Reading an antibody interface on ThiS

A phenylalanine in a surface loop, met by both antibody chains, marks this site on the thiamine biosynthesis protein ThiS from Anaerococcus. The binder is an antibody Fv. Every structure here is modelled, and every verdict on binding is a prediction drawn from those models, not a measurement.

Target sequence: MVLINGKEVKIKNEISLYEFLKENKFDPHFVAVEVNQELVKRENFKNFLVKDGYKVEVFSFVGGG

Starting binder: VH: EVHLVESGGALVKPGGSLKLSCAASGFNFRRAMMSWVRQTPDKRLEWVATIDIGNLGTYYPDSVKGQFTISRDNAKNTLYLQMSSLKSEDTAMYYCSIYIGITMDYWGQGTSVTVSS VL: DVLMTQTPLSLPVSLGDQASISCKSSQSDDDDDDDFHIEWYLQKPGQSPKLLVYKVSNLASGVPDRFSGSGSGTDFTLKISRVEAEDLGTYYCFQISLDWYAFGGGTKLEIK

Predicted starting complex, target first:
Amino acid sequence: MVLINGKEVKIKNEISLYEFLKENKFDPHFVAVEVNQELVKRENFKNFLVKDGYKVEVFSFVGGG
Amino acid sequence: EVHLVESGGALVKPGGSLKLSCAASGFNFRRAMMSWVRQTPDKRLEWVATIDIGNLGTYYPDSVKGQFTISRDNAKNTLYLQMSSLKSEDTAMYYCSIYIGITMDYWGQGTSVTVSS
Amino acid sequence: DVLMTQTPLSLPVSLGDQASISCKSSQSDDDDDDDFHIEWYLQKPGQSPKLLVYKVSNLASGVPDRFSGSGSGTDFTLKISRVEAEDLGTYYCFQISLDWYAFGGGTKLEIK
Repeated sequence: MVLINGKEVKIKNEISLYEFLKENKFDPHFVAVEVNQELVKRENFKNFLVKDGYKVEVFSFVGGG
Repeated sequence: EVHLVESGGALVKPGGSLKLSCAASGFNFRRAMMSWVRQTPDKRLEWVATIDIGNLGTYYPDSVKGQFTISRDNAKNTLYLQMSSLKSEDTAMYYCSIYIGITMDYWGQGTSVTVSS
Repeated sequence: DVLMTQTPLSLPVSLGDQASISCKSSQSDDDDDDDFHIEWYLQKPGQSPKLLVYKVSNLASGVPDRFSGSGSGTDFTLKISRVEAEDLGTYYCFQISLDWYAFGGGTKLEIK
């Protein structure tokens, strides 16, 4: 089980943070992400593996107007 | 209405420093991803810095990395660009812009920086 | 860094002509959905750039349907089926990557 914004989700295998975000309906180009309370910079999204027990916090861009 | 106003552009000598400001209103400033984009005299557009949501990260092209620093004051709704070691190739009109949804749809009117001896 | 090579630099036309502008990216921003983040902007003299197209082929609000965007991988195109006077100015492509952003060098659309 992986927590994403406090919700439990199941992963079958280890996947990149990039793919994990896409599967959970986020656009990786427009989010900021902390995993286990540490920032993952966007250049690392495709190489950072999400594993069982991880806590992912996704901060999305929300424009006014 | 989204409103962006750049200021702080000046004539500076090579090797000098300058800090640009962008006053913003009409959107949730803390939650915005914002950028500086410059337009050189030959009309080329160049991205020079982005600051992420909630100041969670900054991104720069190699051409200005270590030379420019983007920052913002969420309490004052103001974006900054600190420029140092300025060169003639840094001469440009500097725009601030924001991403609305997934597009960079709002731009200020720009502030002019000239680097000349 | 991502480099966008935009051609031509200058595109002289007559009103009513078809126009085509190309951008080539130095690296593909591939994903499972072929969902590339390519935008096109028009800048008229004395104005800031204005969005025409986002995500390769989606027209921004108020943009006439004579504009169309296409492409995939590293090759992207903006077409104008019948150029009108209001279409004159400088066009820029723009790629949104994860950690880098890049403009094309610009194409000046002007009357012959």

Binder residues carry VH or VL and are numbered sequentially along each chain; residues without a prefix belong to the target. Each trial modifies the incumbent, the best design so far, and is compared with it. Substitutions come in pairs, so explanations are inferences.

Problem 1. Is VL D30→I + VL D31→Y worth making?

Solution. Not for binding; little change is expected, and the incumbent stays. These CDR-L1 aspartates have little target contact. The isoleucine only grazes Y18 and K46, while the tyrosine packs against both and hydrogen-bonds to the K46 backbone. VH R31 loses V62, which may offset the gain.

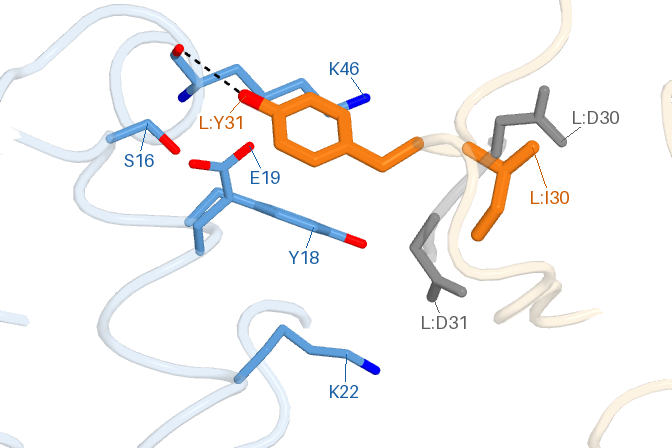
VL D30→I + VL D31→Y near Y18 and K46, with old side chains gray, new ones orange and target residues blue. Here and below, any dashes link polar atoms that lie close in one sampled model; some don't hold up in repeat predictions, and the text doesn't count them.

Problem 2. Suppose we introduce VH R31→Y + VL L98→R. What happens to binding?

Solution. Predicted binding drops sharply, and the pair is discarded. Originally VH R31 rests on V62, and VL L98 in CDR-L3 nestles among Y18, P28, H29, R42, F45 and K46. The variant cannot be placed reliably, so its contacts are unknown. Arginine plausibly suits neither the pocket's rings nor its positive charges.

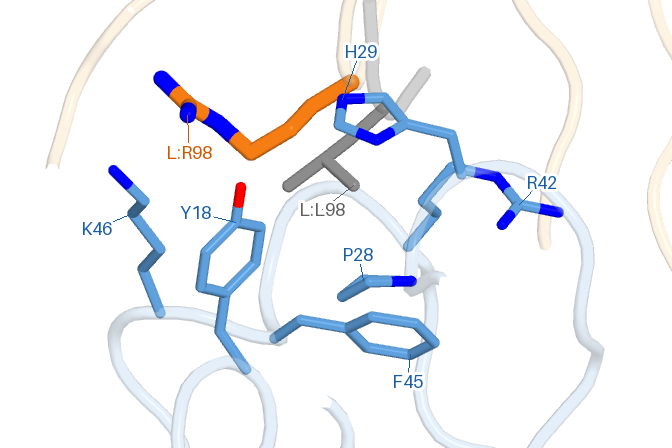
VL L98→R with Y18, P28, H29, R42, F45 and K46.

Problem 3. How does binding shift, if at all, with VH Y59→R + VH Y99→A?

Solution. It is predicted to shift downward, so the incumbent stays. VH Y59 in CDR-H2 lies against K41 and R42 and hydrogen-bonds to the R42 backbone. Arginine gives this up and brings positive charge near R42. In CDR-H3, alanine loses the tyrosine's contact with F30, and VH I102 also leaves that ring.

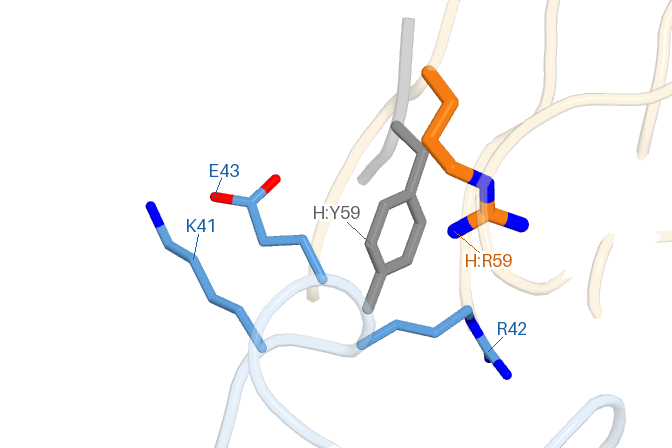
VH Y59→R beside K41, R42 and E43.

Problem 4. Is the VH L56→K + VL S97→G variant a weaker or stronger partner?

Solution. Stronger, the model suggests, and it becomes the incumbent. Lysine in CDR-H2 keeps the leucine's contacts with A32 and F59, adds L39 and forms a salt bridge with E34. Its hydrocarbon stem and charged tip seem suited to this mixed surface. VL position 97 only brushes H29 either way, but CDR-L1 gains hydrogen bonds to Y18 and K46, so glycine may help indirectly.

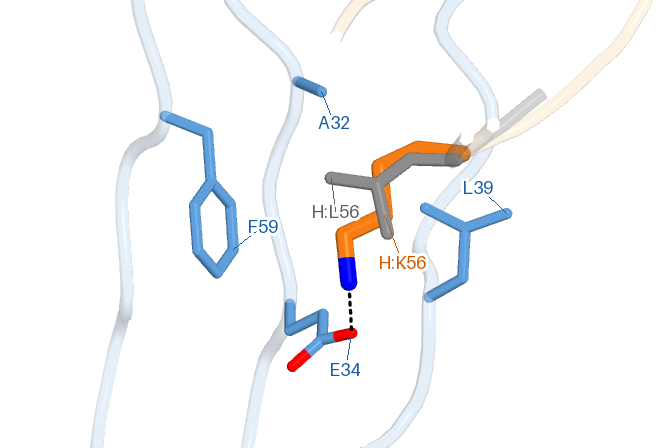
VH L56→K with A32, E34, L39 and F59.

Problem 5. Is VH G26→A + VL L98→H worth making?

Solution. Probably not; binding is predicted to fall steeply, and both are dropped. VH position 26 makes no lasting contact in either form. Histidine hydrogen-bonds through its backbone to R42 but packs only on that residue, abandoning the rest of the leucine's pocket. CDR-L1 also loses bonds to Y18, K22 and K46.

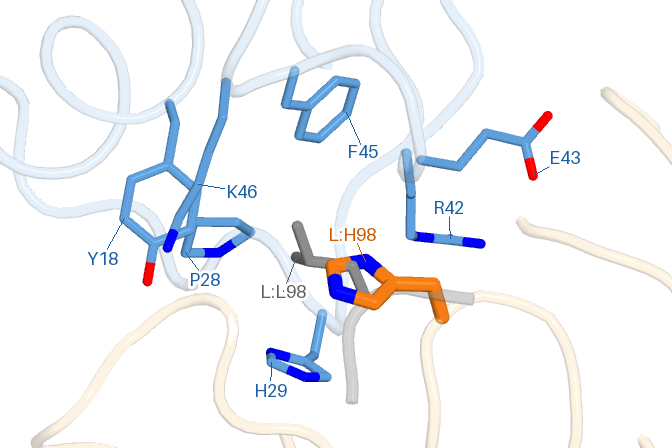
VL L98→H with Y18, P28, H29, R42, F45 and K46.

Problem 6. Suppose we introduce VH M33→I + VL D34→G. What happens to binding?

Solution. It is expected to stay put, as does the incumbent. Isoleucine in CDR-H1 packs on F30 as methionine does, so either nonpolar side chain appears to serve. VL position 34 stays clear of the target, and VL D30 loses its hydrogen bond to Y18 at no evident net cost.

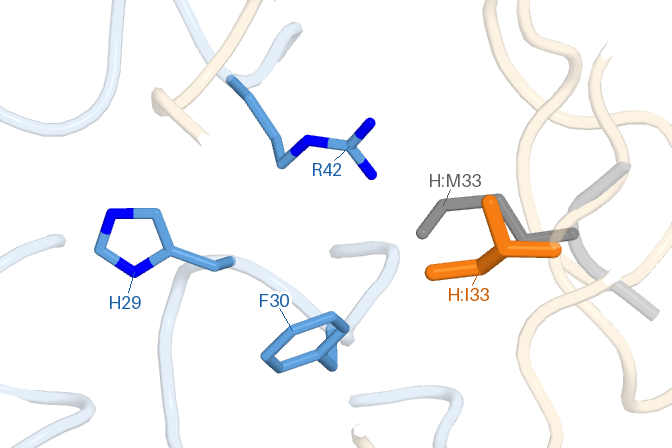
VH M33→I near H29, F30 and R42.

Problem 7. How does binding shift, if at all, with VL H37→N + VL L98→V?

Solution. The prediction shifts far downward, and neither is kept. VL H37 hydrogen-bonds to D27 and packs against D27, H29 and F30. Asparagine still touches F30 but bonds to H29 instead, letting go of D27. Valine stays in the leucine's pocket without reaching P28 or K46. Both changes may loosen the hold on the target loop.

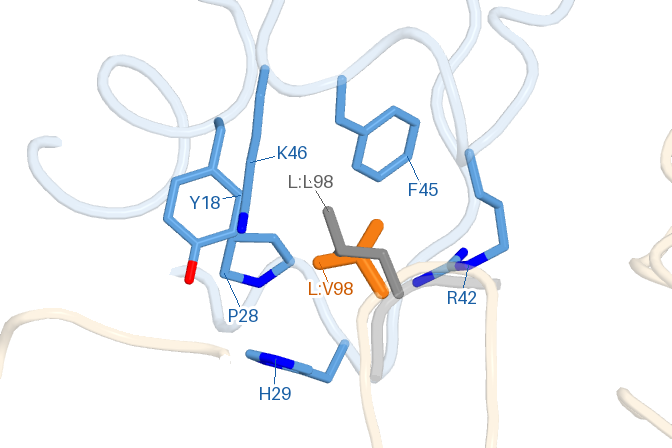
VL L98→V with Y18, P28, H29, R42, F45 and K46.

Problem 8. Is the VH F27→H + VL D35→K variant a weaker or stronger partner?

Solution. Apparently neither, by prediction, so the incumbent stands. Histidine loses a glancing contact with F61, which VH N28 now packs against. Lysine gives up the aspartate's salt bridge to K22 and finds no new partner. That bridge, on the acidic CDR-L1 loop, seems dispensable.

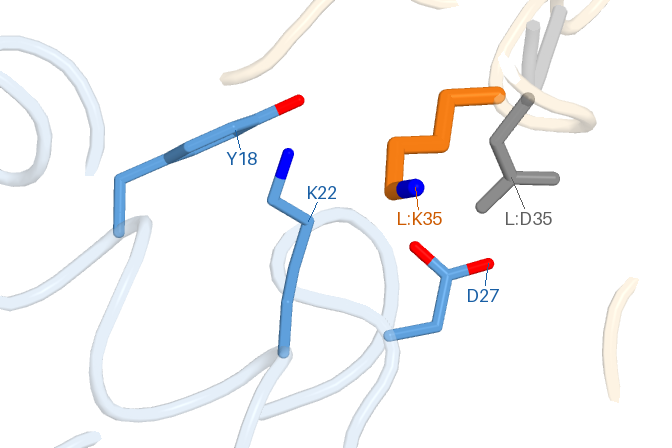
VL D35→K near Y18, K22 and D27.

Problem 9. Is VH R31→K + VL L98→A worth making?

Solution. Probably not; weaker binding is predicted, and the pair is set aside. VH R31 only skims S60, F61 and V62, and lysine skims F61 alone. Alanine keeps to R42, too short to span the leucine's pocket. The hydrogen bond from VH Y59 to R42 also disappears.

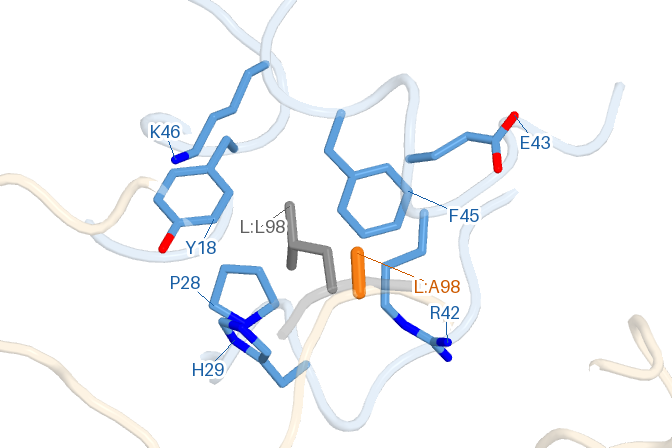
VL L98→A with Y18, P28, H29, R42, F45 and K46.

Problem 10. Suppose we introduce VH Y59→L + VH T103→N. What happens to binding?

Solution. Computed binding decreases, leaving the incumbent in place. Leucine lacks the tyrosine's hydroxyl and flat ring; it makes no hydrogen bond and merely grazes R42 and E43. Asparagine loses the threonine's faint contact with F30. The missing tyrosine looks the likelier cause.

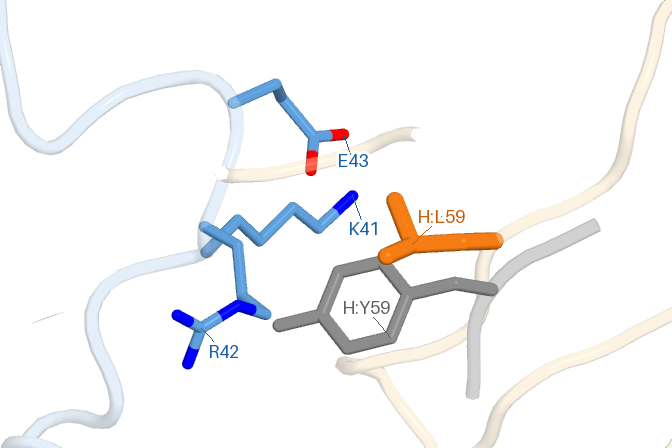
VH Y59→L beside K41, R42 and E43.

Problem 11. How does binding shift, if at all, with VH G54→S + VH Y99→V?

Solution. It shifts upward in the model, giving a new incumbent. Serine brushes L39, where glycine makes no contact. Valine only skims H29 and F30, although the tyrosine packed on F30. These contacts hardly explain a gain. The heavy chain may settle better overall: VH R31 gains F59, VH M33 gains R42 and VH D52 gains L39, while VH I53 and VH K56 shed some packing.

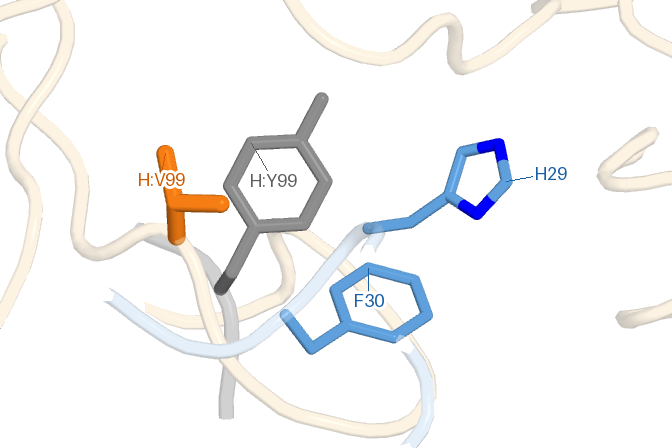
VH Y99→V beside H29 and F30.

Problem 12. Is the VH S54→H + VH Y59→E variant a weaker or stronger partner?

Solution. Much weaker, according to the prediction, and it is dropped. Histidine trades a light touch on L39 for a hydrogen bond to E34. Glutamate, however, forfeits the tyrosine's packing and hydrogen bond at R42 and sits near the like charge of E43. With both R42 and E43 close by, either charge at VH position 59 may meet repulsion.

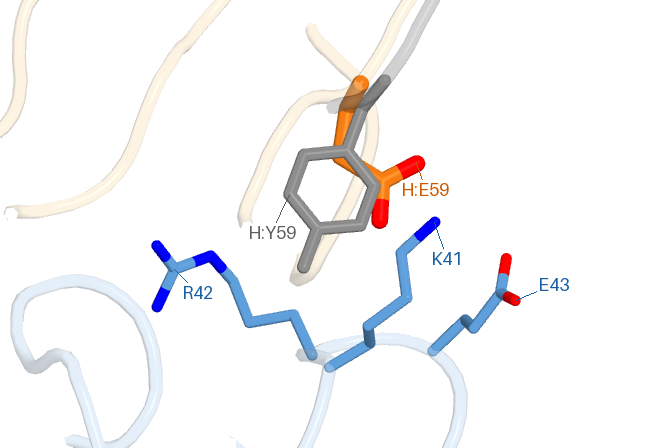
VH Y59→E beside K41, R42 and E43.

Problem 13. Is VH D52→G + VL D30→E worth making?

Solution. Probably not; a fall in binding is expected, so the incumbent remains. Glycine removes the aspartate's packing on L39 and may make CDR-H2 floppier. The light-chain change keeps its charge and loses only a marginal touch on Y18, still brushing K46.

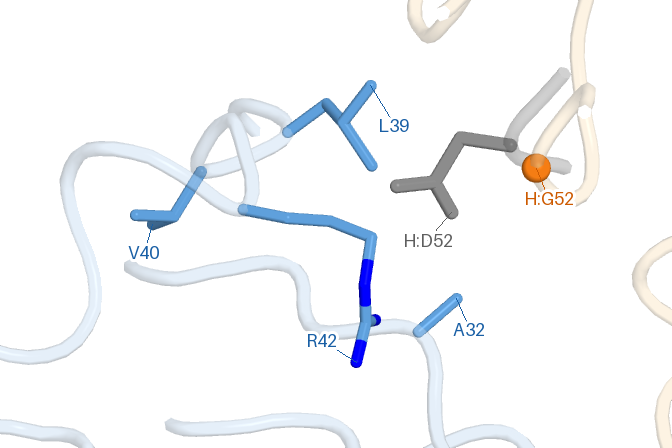
VH D52→G near A32, L39, V40 and R42.

Problem 14. Suppose we introduce VH S54→A + VH G101→S. What happens to binding?

Solution. Binding is predicted to decrease, and neither is retained. Alanine loses the serine's slight contact with L39. In CDR-H3, the new serine grazes F30 and F61, where glycine grazes only F30. Such small contact changes leave the decline unexplained.

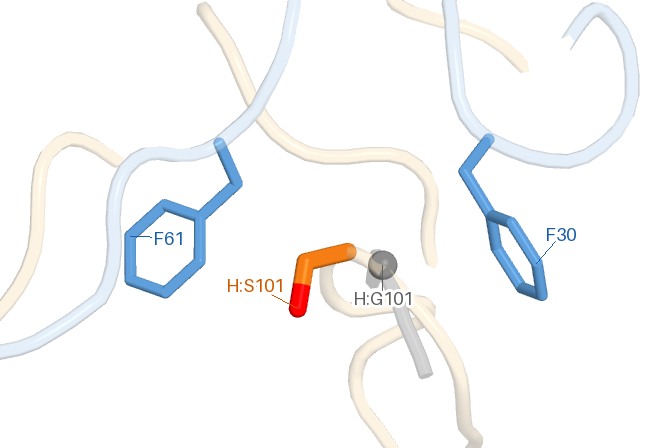
VH G101→S near F30 and F61.

Problem 15. How does binding shift, if at all, with VH I98→V + VL L98→Y?

Solution. It is predicted to shift far downward, so the incumbent holds. Valine, one carbon shorter, loses the isoleucine's packing on F61. Tyrosine keeps much of the leucine's pocket and hydrogen-bonds to Y18, but no longer packs on F45. The new polar bond apparently cannot make up for losing two phenylalanine contacts.

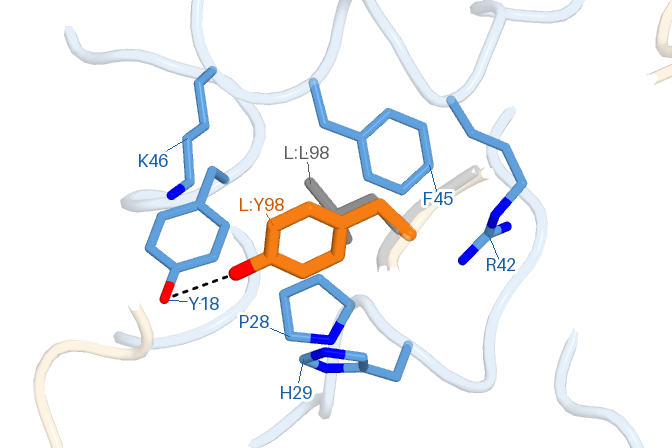
VL L98→Y with Y18, P28, H29, R42, F45 and K46.

Problem 16. Is the VH G57→V + VL D31→W variant a weaker or stronger partner?

Solution. Far weaker in the model, and it is discarded. Valine packs on L39 and K41, where glycine just brushes L39, but might strain CDR-H2. Tryptophan loses the aspartate's salt bridge to K22 and finds no contact, and VL H37 loses packing on D27. Tyrosine was tolerated at VL position 31 in trial 1, so charge loss alone is a doubtful explanation.

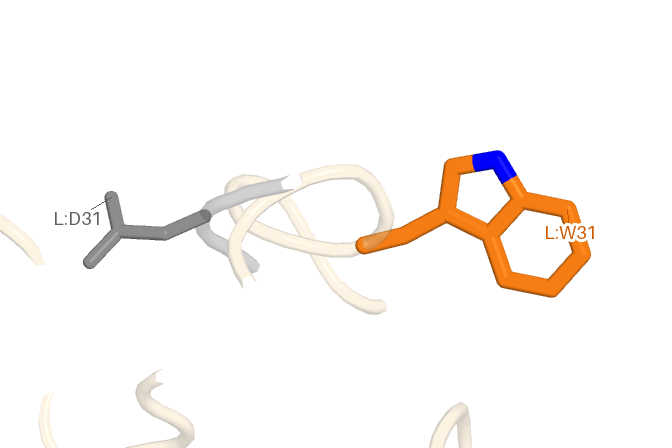
VL D31→W, with the old binder overlaid on the new pose and no target residue near enough to draw.

Problem 17. Is VH I100→L + VL L98→D worth making?

Solution. Probably not; predicted binding falls, and the incumbent is kept. VH position 100 packs on F61 with either side chain. Aspartate retains the backbone hydrogen bond to R42 and forms a salt bridge with K46, but surrenders packing on Y18, P28, H29 and F45. Charge pairing seems a poor exchange for filling this pocket.

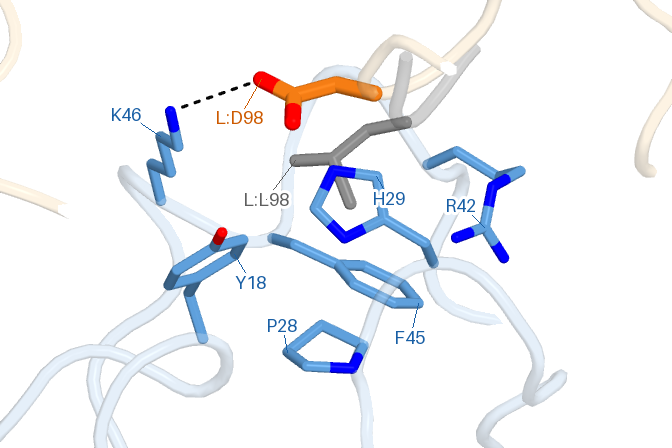
VL L98→D with Y18, P28, H29, R42, F45 and K46.

Problem 18. Suppose we introduce VH G101→N + VL Y101→R. What happens to binding?

Solution. Predicted binding increases, and this becomes the incumbent. Asparagine packs on F30, which glycine only grazes. Arginine in CDR-L3 lightly touches H29, where tyrosine has no lasting contact. VH V99 now packs on F30 too, and VH R31 forms a backbone hydrogen bond with S60. Closer enclosure of F30 may account for the gain.

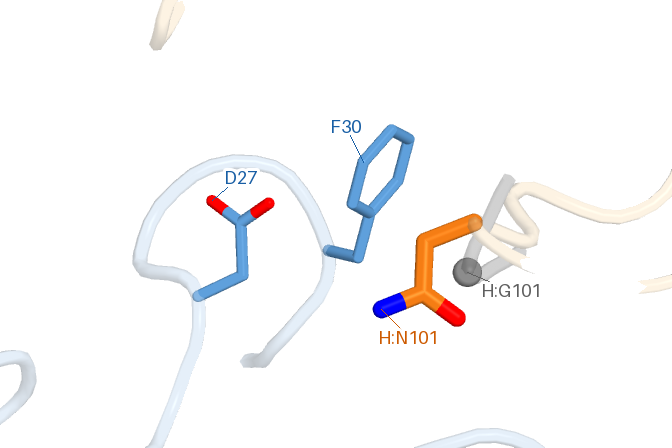
VH G101→N near D27 and F30.

The best design carries VH G54→S + VH L56→K + VH Y99→V + VH G101→N + VL S97→G + VL Y101→R. It is predicted to bind far better than the start, with a confidently modelled interface.

Final binder: VH: EVHLVESGGALVKPGGSLKLSCAASGFNFRRAMMSWVRQTPDKRLEWVATIDISNKGTYYPDSVKGQFTISRDNAKNTLYLQMSSLKSEDTAMYYCSIVINITMDYWGQGTSVTVSS VL: DVLMTQTPLSLPVSLGDQASISCKSSQSDDDDDDDFHIEWYLQKPGQSPKLLVYKVSNLASGVPDRFSGSGSGTDFTLKISRVEAEDLGTYYCFQIGLDWRAFGGGTKLEIK

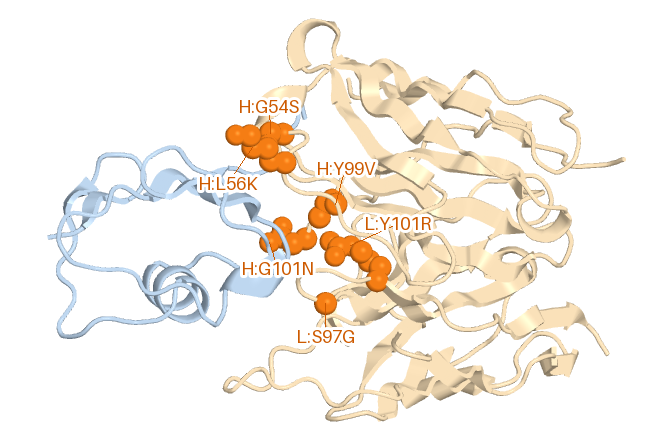
The final complex, with the target pale blue, the binder pale orange and changed side chains as orange spheres.

The predictions favor leucine at VL 98, in the pocket lined by Y18, P28, H29, F45 and K46, and tyrosine at VH 59, against R42. Every pair replacing either fares worse. Avoid charge at both positions, and smaller or aromatic side chains at VL 98.

They also favor close packing around two target rings. F30 is enclosed by VH M33, VH V99, VH N101, VL H37 and VL I96, with VL H37 also bonding to D27. F61 lies against nonpolar side chains, including VH I98 and VH I100. In CDR-H2, the favored combination is VH D52, VH S54, VH G57 and VH K56, although the lysine's salt bridge to E34 is not evident in the final model. Acidic CDR-L1 residues meet K22 and K46 and tolerate several substitutions. Avoid trading nonpolar packing for an isolated hydrogen bond or salt bridge.